# Side-chain swaps in a minibinder against a polyketide cyclase

Target, a polyketide cyclase from Actinomycetes: MARLPDEVVAAIGRITIAAGDLELILAWIGADQAGGNAFEVLARPGEPVRAARGSVEFATPEYRQAYLPVVEIAAKLLAKRHAVVSAMWVSEAPDESERRWELLDDKTHVRQLVDPRALDELSRQLLEARNRLVAIVTAQLNNDPVPAP

Starting minibinder, 71 residues: SSELKLGGKTFANLEELKAFAQDRLLNDVYAAAIFGALVRRYGEDEARDILGDRFEEAKRIFEEAEREAAQ

Here is the predicted structure of the unmutated complex.
């Protein structure tokens, strides 16, 4: 089996790291209402988003309105991360210099051409969502107005 | 205020506030946020009591975050 290019492997690594950071801040938000700790939330797939959704409903309307769209963006980005890391990677080039890598969806078998720049855009979006949540959390902790979008 | 509050959350007792704060010290960004909020709400002496032996580490993380933000 041909090797994935180093650039693609590195981009997947950056997605994984950024997604972990985003899941951590979601888990800490989610643990706020549950009374547990963030590591218990992180132990279950999908639980950081679910827990955060539940927790933000108890925030005052101003903070809840700031949180909700970012939590939903985060959910969509984490679903994209899952698709990237769960896909089968296939190649049909006749030689290494012309090789193209595609994601093969493990259920539909639909193929998508991989662009390392698109992978890096996903990691940037994951980090941006995390940073927006940290800003809202920080404002809430200090009883400050929500950050401007 | 005499109420045990942080971030709009009211804590039934000091132990719940301590647990909440200390659980969030495992990530530098959140540790900086918690430290800043506790000092702002309660002052440095009470923040030291709440954070216990983790106070100096949280303060270091907060100060590093403030230096980076100033750059």
């Amino acid at each position: 089996m041909a090797r994935l290019p180093d650039e693609v492997v590195a981009a997947i690594g950056r997605i994984t790291i950024a997604a972990g950071d985003l899941e951590l801040i979601l888990a800490w938000i989610g643990a706020d209402q549950a009374g547990g700790n963030a590591f218990e939330v992180l132990a279950r797939p999908g639980e950081p988003v679910r827990a955060a959704r539940g927790s933000v409903e108890f925030a005052t309307p101003e903070y809840r309105q700031a949180y909700l769209p970012v939590v939903e963006i985060a959910a969509k980005l984490l679903a994209k991360r899952h698709a990237v890391v769960s896909a089968m990677w296939v190649s049909e080039a006749p030689d290494e210099s012309e090789r193209r890598w595609e994601l093969l969806d493990d259920k539909t078998h639909v193929r998508q051409l991989v662009d390392p720049r698109a992978l890096d855009e996903l990691s940037r979006q994951l980090l941006e969502a995390r940073n927006r949540l940290v800003a809202i959390v920080t404002a809430q902790l200090n009883n400050d107005p929500v950050p401007a979008p | 205020s005499s109420e045990l509050k942080l971030g709009g959350k009211t804590f039934a007792n000091l132990e719940e506030l301590k647990a909440f704060a200390q659980d969030r010290l495992l990530n530098d960004v959140y540790a900086a946020a918690i430290f800043g909020a506790l000092v702002r709400r309660y002052g440095e002496d009470e923040a030291r009591d709440i954070l216990g032996d983790r106070f100096e580490e949280a303060k270091r993380i907060f100060e590093e975050a403030e230096r980076e933000a100033a750059q």

The target site was mostly helical. One side presented Leu24, Ile25, Trp28 and Phe39 alongside the acidic Asp32. Another stretch ran from Arg130 through Val134 to Gln140 and Leu141, with Thr60, Tyr63, Asn143 and Asp144 also lining the site. All structures and outcomes reported here were computed with a structural model and, though plausible, remain untested. Each round made one swap in the current lead, the best design up to that point.

## The start of helix 2 and target Arg130

In round 1, V29D ranked higher than the starting design. Val29, in the binder's second helix, had rested against target Val134. Aspartate kept that contact and added a salt bridge to target Arg130, and this charge pairing probably explained the gain. Elsewhere, binder Tyr30 gained a hydrogen bond to target Asp32, while binder Arg24 lost one to the backbone of target Trp28. The variant became the current lead.

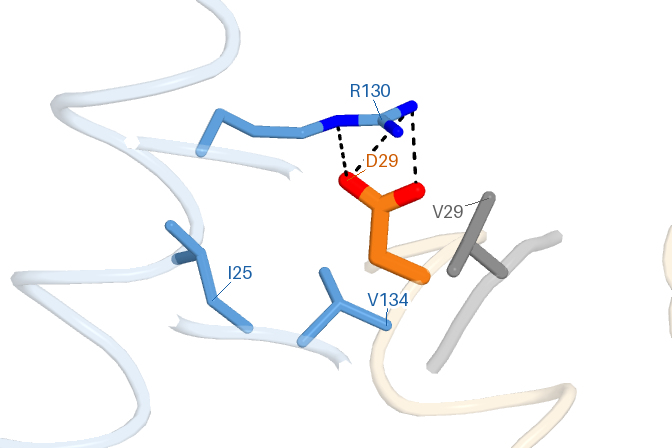
V29D beside target Arg130 and Val134, with the old side chain in gray, the new one in orange and target residues in blue. Here and below, any dashes link polar atoms that lie close in one sampled model; the description keeps to bonds found in a majority of the models.

## The loop facing target Thr60 and Gln140

Predicted affinity rose sharply with G8D in round 2. The binder's loop glycine had made no stable contact with the target. Aspartate hydrogen-bonded to the backbone and side chain of target Thr60 and to Gln140, and lay against both residues and Tyr63. Next to it, binder Gly7 gained a backbone hydrogen bond to target Asn143, and binder Lys9 formed a salt bridge with target Asp32 and touched Leu141. A carboxylate can accept several hydrogen bonds at once, which may have anchored the whole loop. The swap was kept.

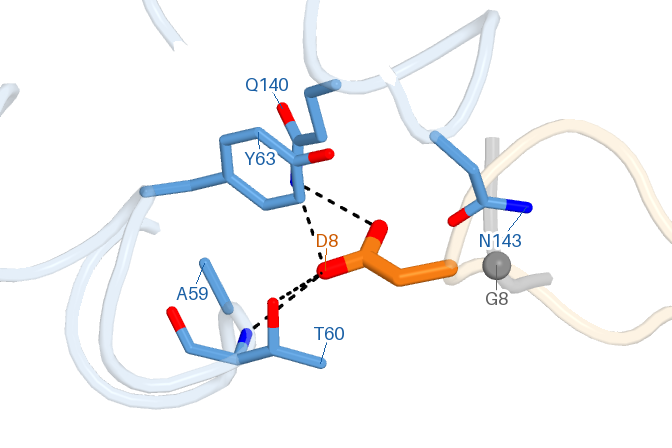
G8D with target Thr60, Tyr63, Gln140 and Asn143.

Round 3 tried D8A, which ranked far below the current lead. Alanine made none of the aspartate's contacts, and binder Lys9 lost its hold on target Asp32 and Leu141. A methyl group cannot form hydrogen bonds, so simply having a side chain here appeared insufficient.

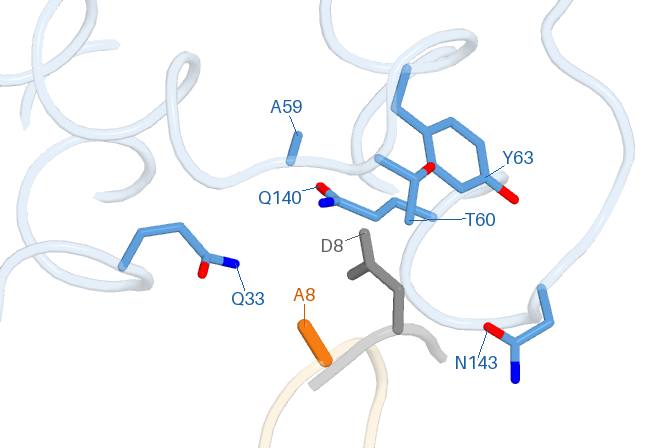
D8A with target Thr60, Tyr63, Gln140 and Asn143.

D8L, in round 4, gave a much poorer predicted binder. Leucine touched target Gln140 but replaced none of the hydrogen bonds, and the neighboring contacts gained in round 2 disappeared. Since leucine branches much as aspartate does, the result suggested that polar chemistry mattered more than shape.

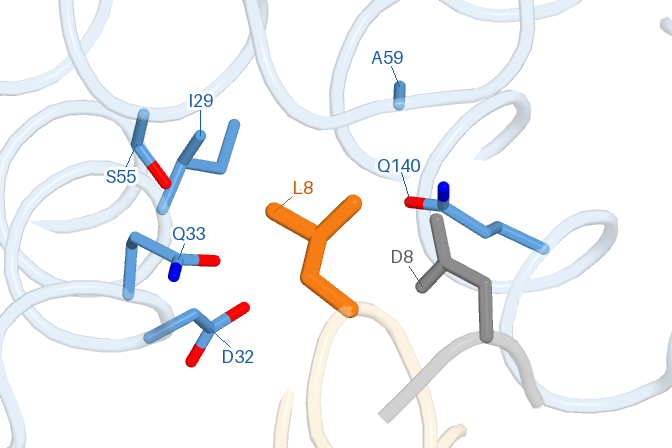
D8L near target Asp32, Ala59 and Gln140, with the old binder laid onto the new pose.

## Loop contacts with target Trp28 and Leu141

In round 5, R24H ranked far worse. Binder Arg24, in the loop between the first two helices, had lain against target Trp28 and formed a salt bridge with Asp32. With histidine, the binder could not be placed reliably on the target. Histidine is shorter and usually neutral, so lost reach and charge were plausible causes.

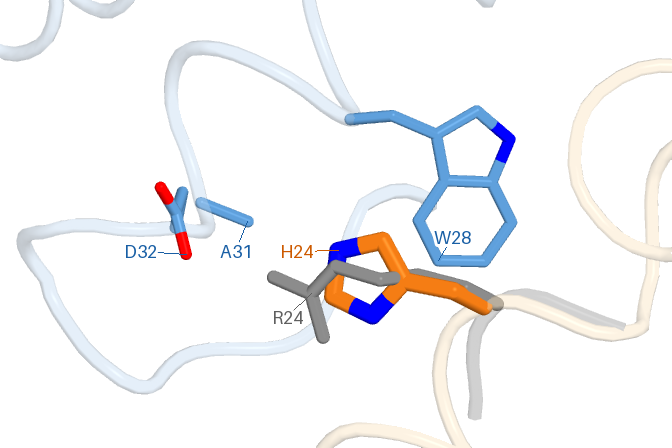
R24H with target Trp28, Ala31 and Asp32.

The round 6 swap, N27W, was predicted to be very harmful. Asn27, in the same binder loop, had touched target Leu24 and Trp28. The variant yielded no dependable model of the complex. The large indole may not have fitted, but there were no trustworthy contacts to confirm this.

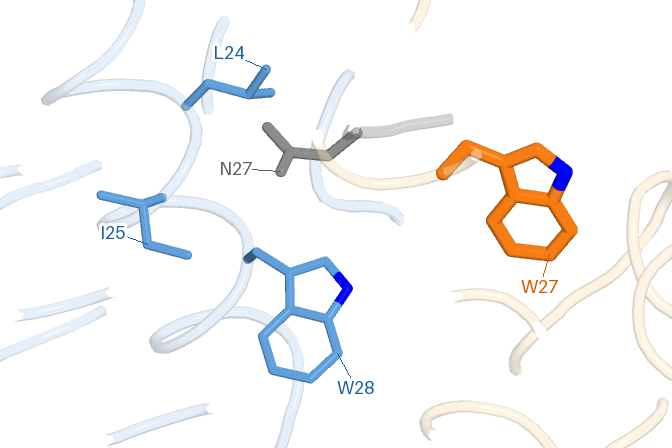
N27W with target Leu24, Ile25 and Trp28.

With L6Y in round 7, predicted affinity fell steeply. The binder's loop residue Leu6 had made a nonpolar contact with target Leu141, and tyrosine left the binding arrangement uncertain. A longer, rigid side chain with a polar tip may have been a poor match for that spot.

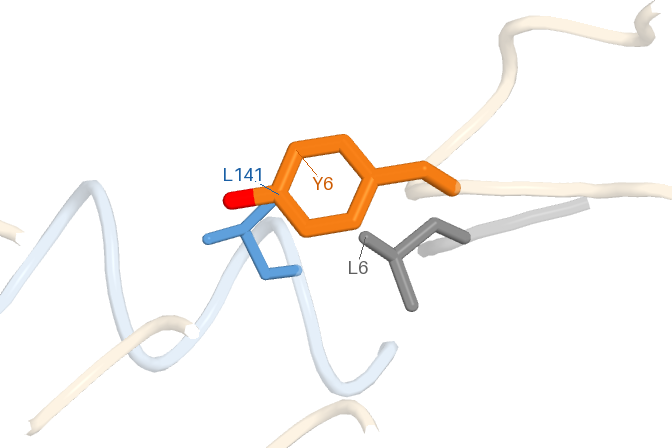
L6Y beside target Leu141, with the variant laid onto the earlier design's pose.

L26Y ranked about level with the current lead in round 8. At this binder loop position, tyrosine lay against target Trp28 and Phe39 just as leucine had, suggesting that either could cover the two aromatic side chains. Binder Tyr30 also picked up a contact with target Ile29, without evident benefit. The current lead kept Leu26.

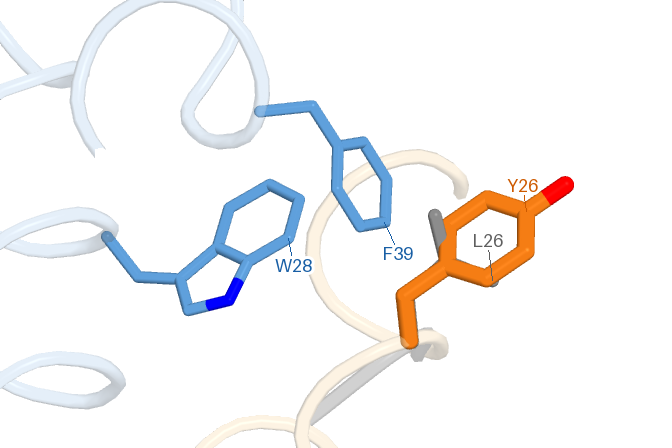
L26Y with target Trp28 and Phe39.

## Helix 2 against target Arg130 and Ile25

Round 9 introduced D29Y, and the design ranked much lower. Tyrosine still touched target Val134, and it both leaned on and hydrogen-bonded to Arg130, but the salt bridge was gone. Binder Lys9 and Tyr30 also lost contact with target Leu141. Aspartate had now outranked both valine and tyrosine, pointing to negative charge as the useful feature.

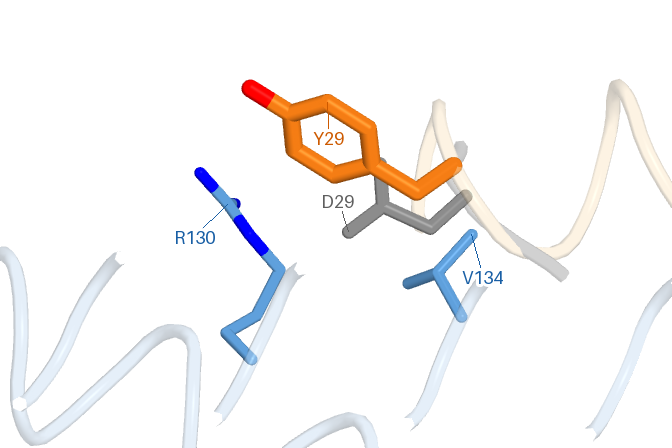
D29Y with target Arg130 and Val134.

In round 10, Y30L produced a far better predicted binder. Tyr30 in helix 2 had touched target Ile25, Trp28, Val137 and Leu141, whereas leucine reached only Ile25 and Trp28. The surroundings also shifted. Target Trp28 gained a contact with binder Phe20 and a hydrogen bond with the backbone of binder Arg24, while losing contact with binder Asp23 and Asn27. Binder Leu26 now reached target Leu24. The smaller side chain may have let its neighbors settle more favorably around the tryptophan. Y30L joined V29D and G8D in the current lead.

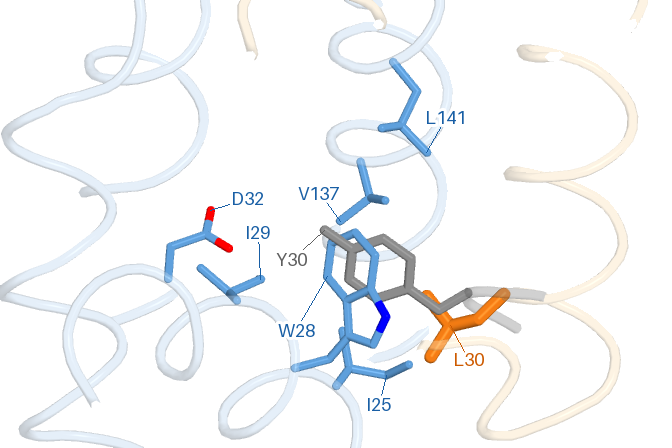
Y30L with target Ile25, Trp28, Val137 and Leu141.

## Helix 2 and the loop before it

Round 11 repeated R24H on the updated lead, and it ranked lower. Histidine stayed against target Trp28 but lacked the arginine's hydrogen bonds with that residue and its salt bridge to Asp32. Binder Lys9 and Leu6 also came away from target Leu141. Contact with the tryptophan alone was apparently no substitute for the polar interactions.

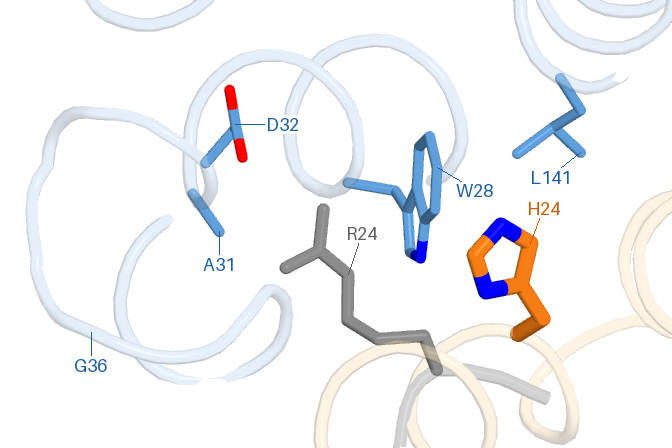
R24H with target Trp28, Asp32, Gly36 and Leu141.

Predicted affinity dropped sharply with A37Y in round 12. Ala37, farther along the binder's helix 2, had sat against target Leu141, and no reliable complex emerged with tyrosine. Where a methyl group already reaches the target, there is probably little room for a ring.

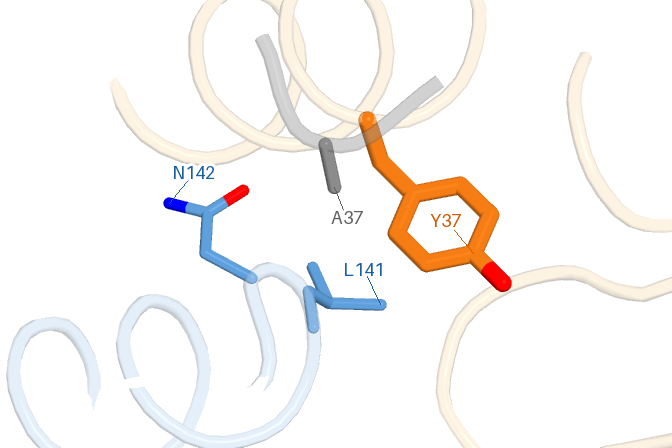
A37Y with target Leu141 and Asn142.

L30F ranked far worse in round 13. Leucine had fitted against target Ile25 and Trp28, but the phenylalanine variant could not be positioned with confidence. Both aromatic residues tried here ranked well below leucine, consistent with a preference for a smaller aliphatic group. The contacts did not establish why tyrosine had allowed a defined complex when phenylalanine did not.

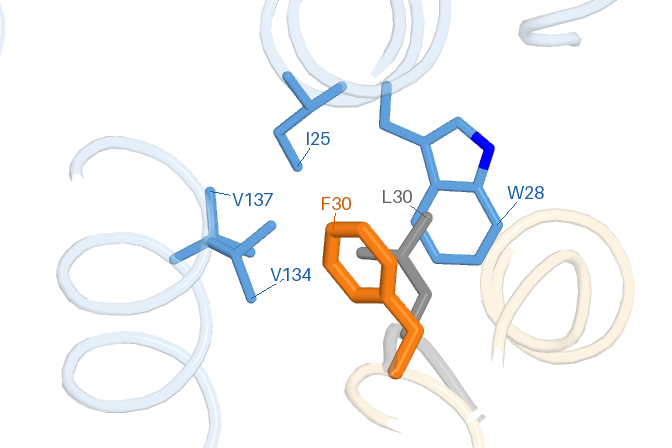
L30F with target Ile25, Trp28, Val134 and Val137.

In round 14, L26M was predicted to be strongly harmful. Methionine kept the loop's contacts with target Leu24 and Phe39 but lost the one with Trp28. The backbone of binder Arg24 also lost its hydrogen bond to that tryptophan, and a new bond from binder Asn27 to target Arg130 did not compensate. Leucine and tyrosine had both touched Trp28, so that contact may have set them apart from the flexible methionine.

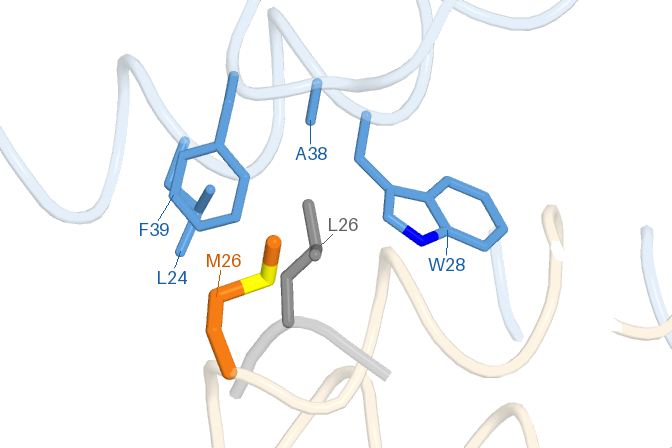
L26M with target Leu24, Trp28 and Phe39.

## From target Thr60 to the Trp28 and Val137 surface

Round 15 tested D8L again, now alongside Leu30, and it ranked far lower. Leucine retained only a contact with target Gln140, giving up the hydrogen bonds to Thr60 and Gln140, and binder Gly7 lost its bond to target Asn143. The preference for aspartate thus held with either tyrosine or leucine at binder position 30.

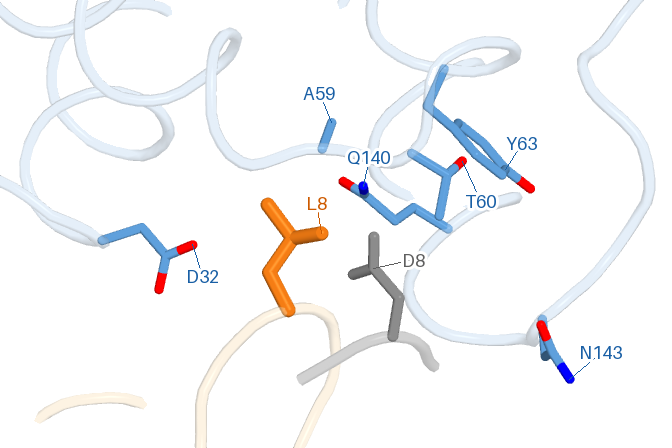
D8L with target Thr60, Tyr63, Gln140 and Asn143.

A33M made a poorer predicted binder in round 16. Ala33 in helix 2 had only grazed target Thr138 and Leu141, while methionine pressed against both and reached Trp28 and Val137. However, binder Phe20, Asp29 and Leu30 lost their respective contacts with target Leu141, Val134 and Ile25. The longer side chain seemed to win its contacts at the expense of others.

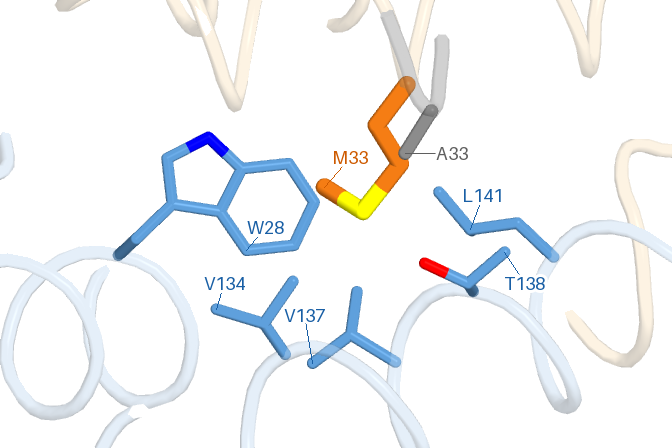
A33M with target Trp28, Val137, Thr138 and Leu141.

In round 17, R24W caused a large fall in predicted affinity. Tryptophan spread across target Trp28, Val137 and Leu141 but made neither the salt bridge to Asp32 nor the hydrogen bonds with Trp28. Binder Asp8 also lost its grip on target Thr60. As with histidine, a ring appeared unable to replace arginine's charge and hydrogen bonding.

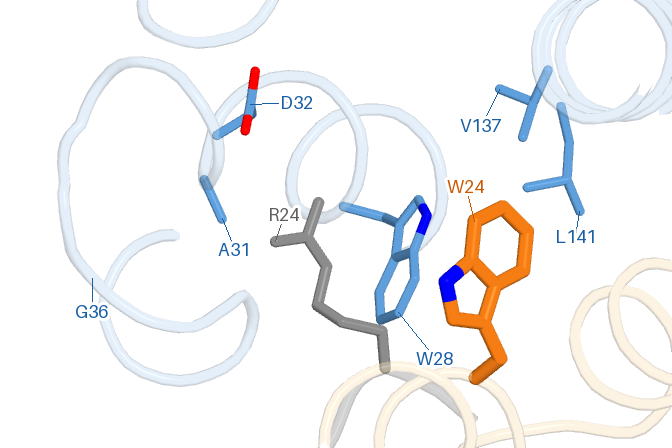
R24W with target Trp28, Asp32, Val137 and Leu141.

## The whole interface

The best design was the one from round 10, which carried G8D, V29D and Y30L. It ranked far above the start, and its interface was predicted with confidence.

Final sequence: SSELKLGDKTFANLEELKAFAQDRLLNDDLAAAIFGALVRRYGEDEARDILGDRFEEAKRIFEEAEREAAQ

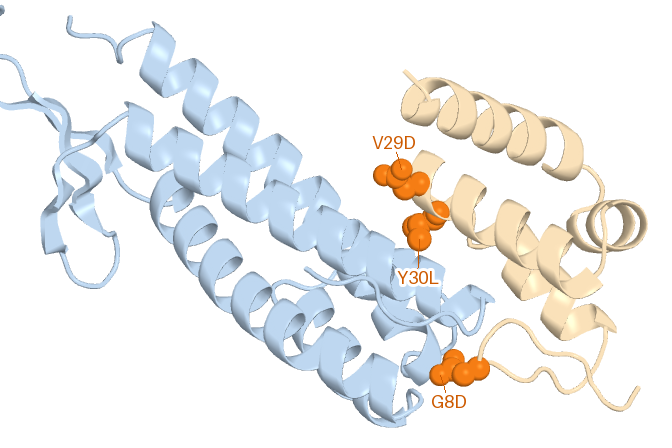
The final complex, with the target in pale blue, the binder in pale orange and the side chains changed by G8D, V29D and Y30L as orange spheres.

The predictions favored a binder with charged anchors around a closely fitted nonpolar center. The anchors were aspartate at position 8 for hydrogen bonds to target Thr60 and Gln140, arginine at 24 for target Trp28 and Asp32, and aspartate at 29 opposite target Arg130. In the center, they favored leucine at binder position 30 against target Ile25 and Trp28, and leucine at 26 against target Trp28 and Phe39, where tyrosine did about as well in an earlier lead. Binder Leu6, Asn27, Ala33 and Ala37 each outranked the one larger replacement tried.

The models disfavored replacing the anchors with neutral side chains, placing aromatic rings at binder positions 6, 27, 30 or 37, and using methionine at 26 or 33. Touching more of the target was not enough to raise predicted affinity, particularly when the added bulk came with lost contacts elsewhere.